A phenylalanine on a short helical turn, next to a proline, marks the site studied here on transcription elongation factor GreA from Mycoplasmatota. An 84-residue helical minibinder lies against it. All structures and outcomes below come from computation, not from laboratory measurement.

Target sequence: MSEINEKKIILSQEKFDEYKKQYDHLINIERPAVQEALKEARAQGDLSENAEYDAAREKQGIVEGRIKELEAILDNADILDSSIHKTDETIGINTRVEFLIQENNKIEVVQITGSHDADPFEGKVSMRSPLAIAMMGKVEGDEVEVEAQKKFMIKILKVEHL

Starting binder: MSEFEKFKFVEVLYESFKKFMKKNPNASKEEIKETMRKYLMNNGVLAEEVFNYVLKKRKEVKDDELKKLFFDIFLEFLESEINQ

## L13W

Binder L13, in helix 1, rests against target P120 and F121, that proline and phenylalanine. What happens with L13W?

Predicted binding is sharply reduced, and the mutant finds no reliable placement. The indole is probably too bulky for the space that leucine fills.

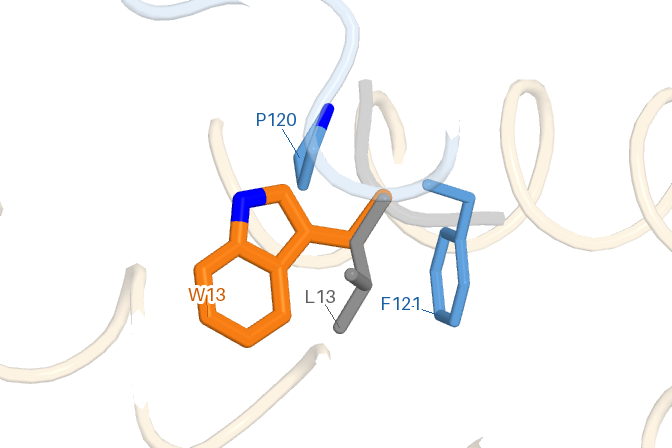
L13W beside target P120 and F121, with the old side chain gray, the new one orange and target residues blue. Dashes in these pictures mark polar contacts in a single prediction; the text follows the consensus of the predictions, so the two can differ.

## K38Y, Y39W and N43W

In binder helix 2, K38 lies against target E108, Y39 meets P120, and N43 grazes S129 and P130. How do K38Y, Y39W and N43W fare together?

They come out far behind in the prediction, with no dependable pose. Three enlarged side chains may crowd this face, though none can be singled out.

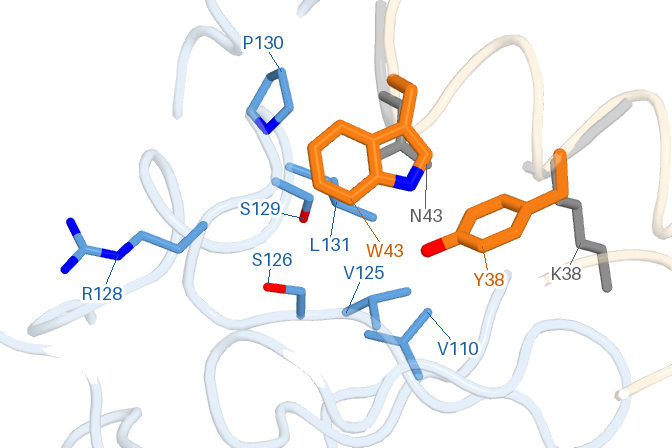
N43W and K38Y near target V110, V125, S129, P130 and L131.

## E11R, I32F and E34K

Binder E11 forms a salt bridge with target R66, I32 touches F121, and E34 sits near the similarly charged E108. What do E11R, I32F and E34K do?

The mutant underperforms in silico. Binder R11 pairs with target D75, F32 still touches F121, and K34 has no lasting partner. The pose shifts, perhaps because an arginine at position 11 would repel target R66.

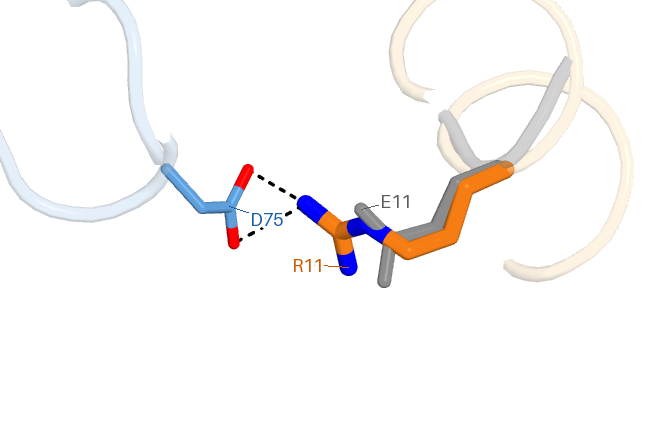
E11R with target D75, the old binder overlaid on the new pose.

## F4L

Binder F4, early in helix 1, leans on target G65, R66 and E69. Does F4L make a difference?

Predicted binding is essentially unchanged. Leucine keeps no steady hold on the target, which suggests that the ring's contacts contribute little.

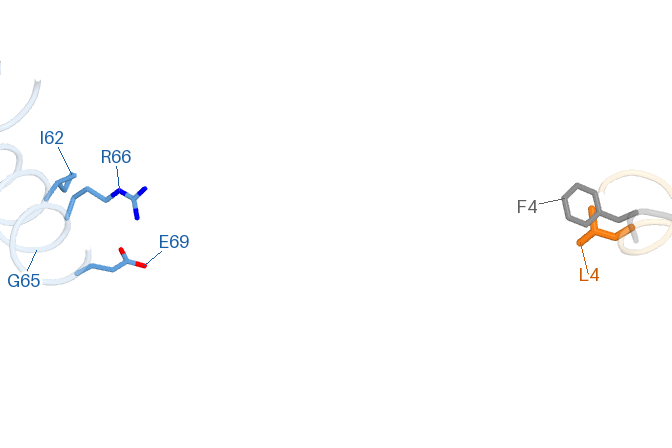
F4L near target I62, G65, R66 and E69.

## F7A, N43G and K57M

Binder F7 touches target I62, N43 skims S129 and P130, and K57 in helix 3 pairs with E58. What follows from F7A, N43G and K57M?

The set is predicted to be harmless. Binder A7 and M57 lose touch with the target, G43 just brushes P130, and F4 and K8 let go of target E69. This stretch of target, from E58 to E69, appears peripheral.

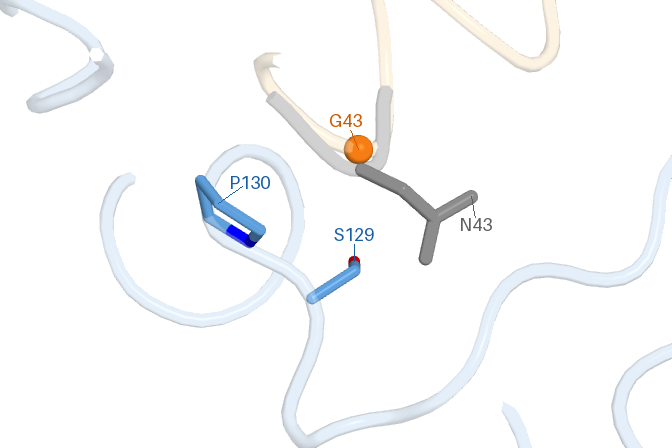
N43G beside target S129 and P130.

## E11V, L13G and E34K

Binder E11 pairs with target R66, L13 sits against P120 and F121, and E34 is near E108. Where do E11V, L13G and E34K lead?

They are predicted to diminish binding. The binder adopts a different pose, with V11 against target D24 and I27, while G13 and K34 make no stable contact. Glycine removes a hydrophobic contact and tends to loosen helices, so it is a plausible but unproven cause.

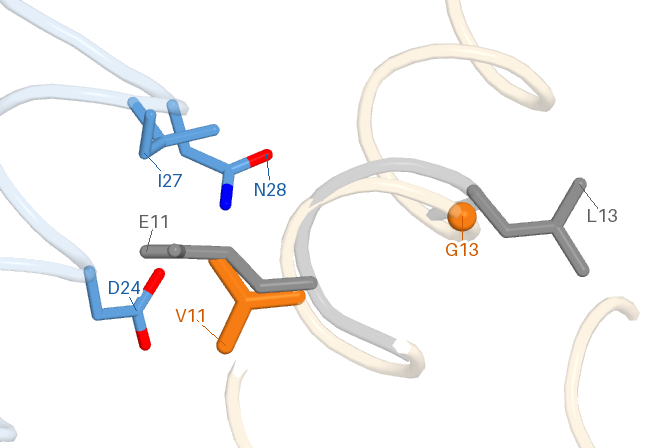
E11V and L13G with target D24, I27 and N28, the old binder overlaid on the new pose.

## G44M

Binder G44, in the loop after helix 2, lightly touches target P130, A148 and Q149. What is the effect of G44M?

Predicted binding is greatly reduced, even though methionine settles against target P130, E147 and A148. The loop may need glycine's backbone freedom, or the added bulk may obstruct a close approach.

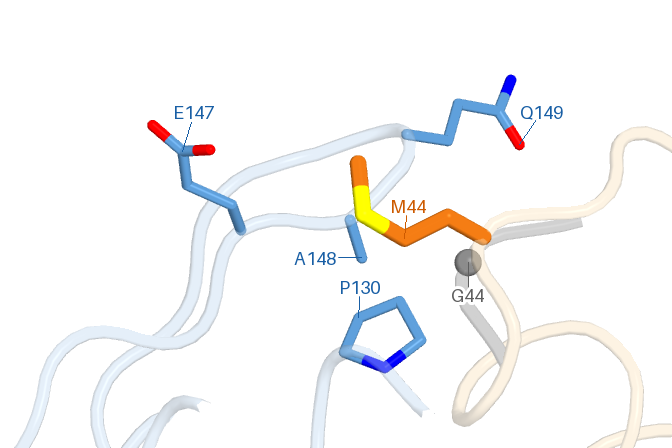
G44M among target P130, E147, A148 and Q149.

## Y39L

Binder Y39 lies against target P120. How does Y39L compare?

It is predicted to be very harmful, leaving no credible pose. Aromatic faces stack well on proline, which leucine cannot reproduce. The earlier tryptophan mutant also lost its pose, so tyrosine's particular shape may matter, although that mutant carried other substitutions.

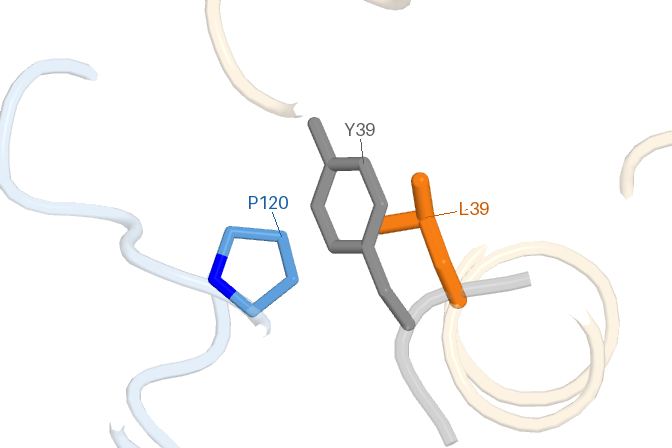
Y39L beside target P120.

## F4Y, K8R and T35V

Binder F4 touches target G65, R66 and E69, K8 pairs with E69, and T35 in helix 2 meets P120 and F121. What comes of F4Y, K8R and T35V?

The mutant draws level with the running best in the prediction. Binder V35 keeps threonine's partners, while Y4 and R8 disengage, and the salt bridges from binder K23 and K56 disappear. The substitutions could each be neutral or could offset one another.

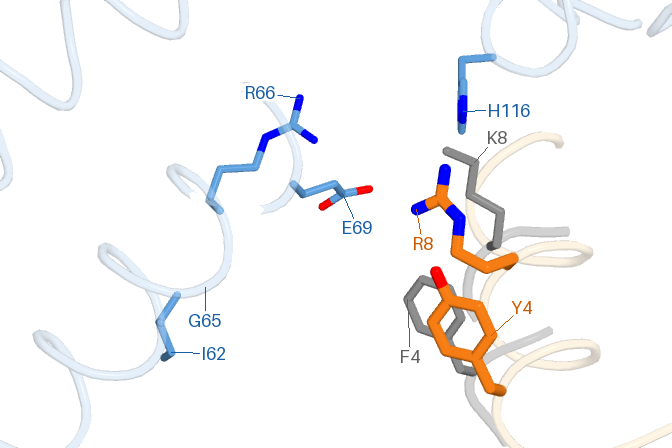
F4Y and K8R near target I62, G65, R66, E69 and H116.

## F7L, K8M and F20L

Along binder helix 1, F7 contacts target I62, K8 pairs with E69, and F20 touches F121. How do F7L, K8M and F20L perform?

They underperform badly in silico. Binder L20 stays on target F121, but L7 moves to E69, and M8 and F4 meet I9 and I73. The more hydrophobic helix may be drawn toward a competing patch, though no single substitution can be blamed.

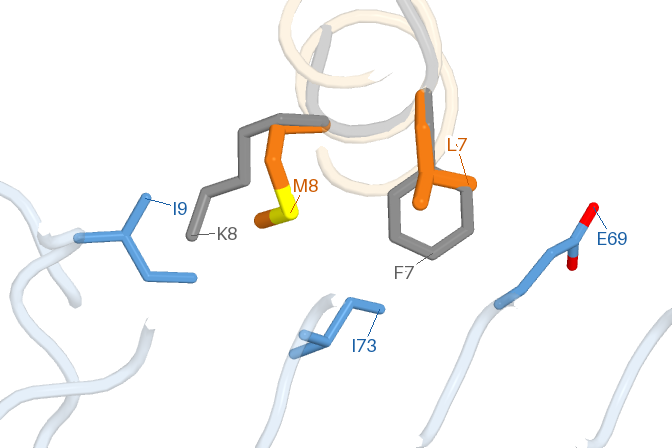
K8M and F7L with target I9, E69 and I73, the old binder overlaid on the new pose.

## V12F

Binder V12 sits against target A118 and P120. What does V12F bring?

It is predicted to diminish binding severely. Phenylalanine touches the same residues, but the salt bridges from binder K8 and K57 are lost. Since losing these was tolerated earlier, the likelier cause is a ring too large to let helix 1 sit closely.

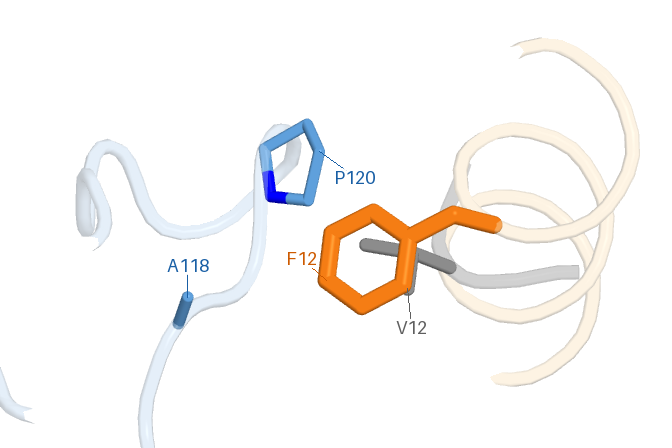
V12F against target A118 and P120.

## L46Y

Binder L46, in the loop after helix 2, rests on target Q149. Does L46Y change anything?

Predicted binding stays about the same. Tyrosine keeps the contact and adds a hydrogen bond to the backbone of target Q149. That bond may merely replace one with water, and the starting design remains the running best.

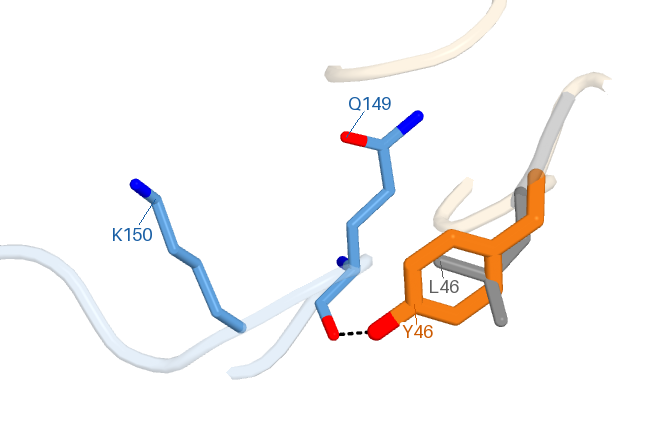
L46Y beside target Q149 and K150.

## T35V

Binder T35 meets target P120 and F121. What does T35V do alone?

Predicted binding is improved, and this mutant becomes the running best. Valine touches the same residues with nearly the same shape, replacing a hydroxyl with a methyl group. That probably suits a nonpolar surface with little to offer a hydroxyl. In the earlier combination, F4Y and K8R may have masked the benefit.

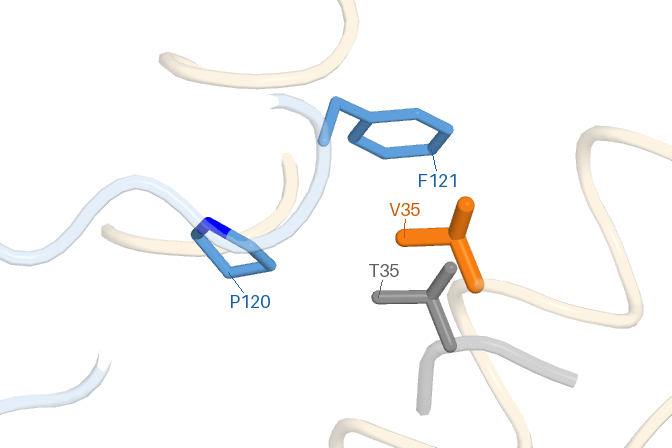
T35V against target P120 and F121.

## F7M, N42F and E79K

In the running best, binder N42 in helix 2 touches target V125 and L131, with a backbone hydrogen bond to L131. Neither F7 nor E79, in helix 4, has a steady contact. How do F7M, N42F and E79K turn out?

The mutant comes out ahead in the prediction, and all three substitutions join T35V in the running best. Binder F42 keeps the backbone bond and nestles against target F99, E108, V110 and L131, a mostly hydrophobic patch that suits a ring. M7 and K79 remain unengaged, so N42F is the likeliest contributor, though it is not tested alone.

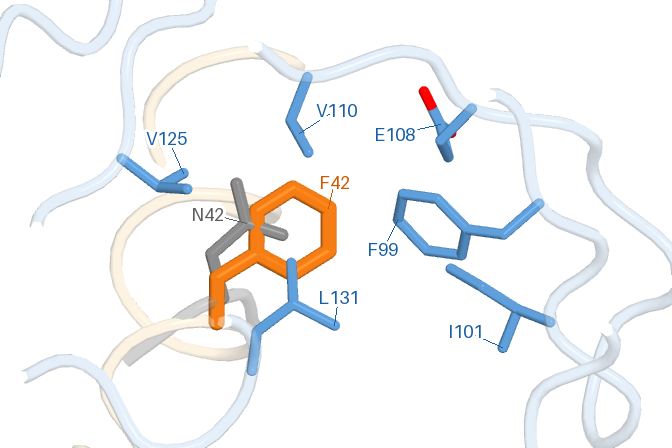
N42F among target F99, I101, E108, V110, V125 and L131.

## F20N

Binder F20 touches target F121. What difference does F20N make?

Predicted binding barely moves, and the substitution is not kept. Asparagine still reaches target F121, and binder K56 gains a salt bridge with target E58. A ring seems unnecessary here, which also casts doubt on F20L as the cause of the earlier setback.

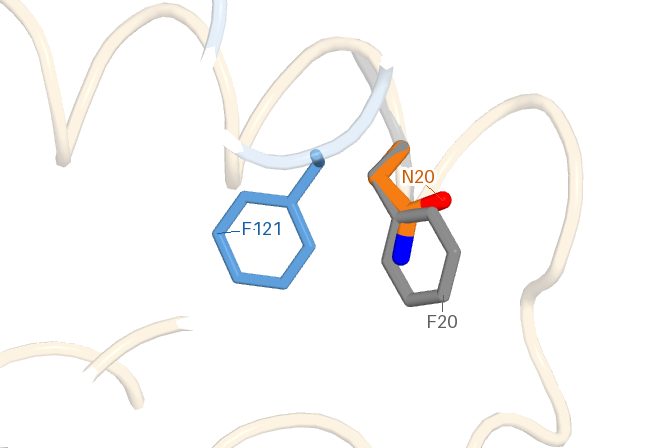
F20N beside target F121, the old binder overlaid on the new pose.

## The resulting design

The best design overall carries F7M, T35V, N42F and E79K. It far outperforms the starting binder in silico, and its interface is modelled with confidence.

Final binder: MSEFEKMKFVEVLYESFKKFMKKNPNASKEEIKEVMRKYLMFNGVLAEEVFNYVLKKRKEVKDDELKKLFFDIFLEFLKSEINQ

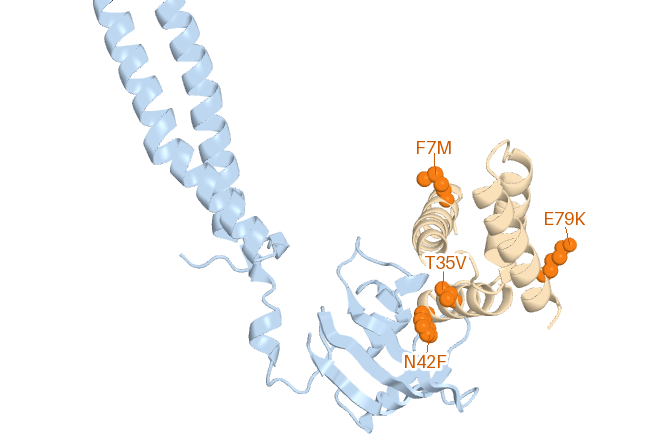
The whole final complex, target pale blue and binder pale orange, with side chains that differ from the start as orange spheres.

## What the target wants

The predictions favor a close, largely nonpolar fit around target P120 and F121: a small side chain at binder position 12, leucine at 13, valine at 35 and tyrosine at 39, with F17 and I32 alongside. They also appear to favor an aromatic residue at 42, facing target F99, V110 and L131, while binder M41 covers target I101 and F152. At the rim, binder S16 and K19 engage target D119 and binder K38 pairs with target E108, although these contacts are not tested individually.

Binder positions 4, 20 and 46 tolerate the single substitutions tried, and contacts with the target from E58 to E69 look largely dispensable. The predictions argue against bulky rings at 12 or 13, leucine in place of Y39, and a large side chain in place of G44.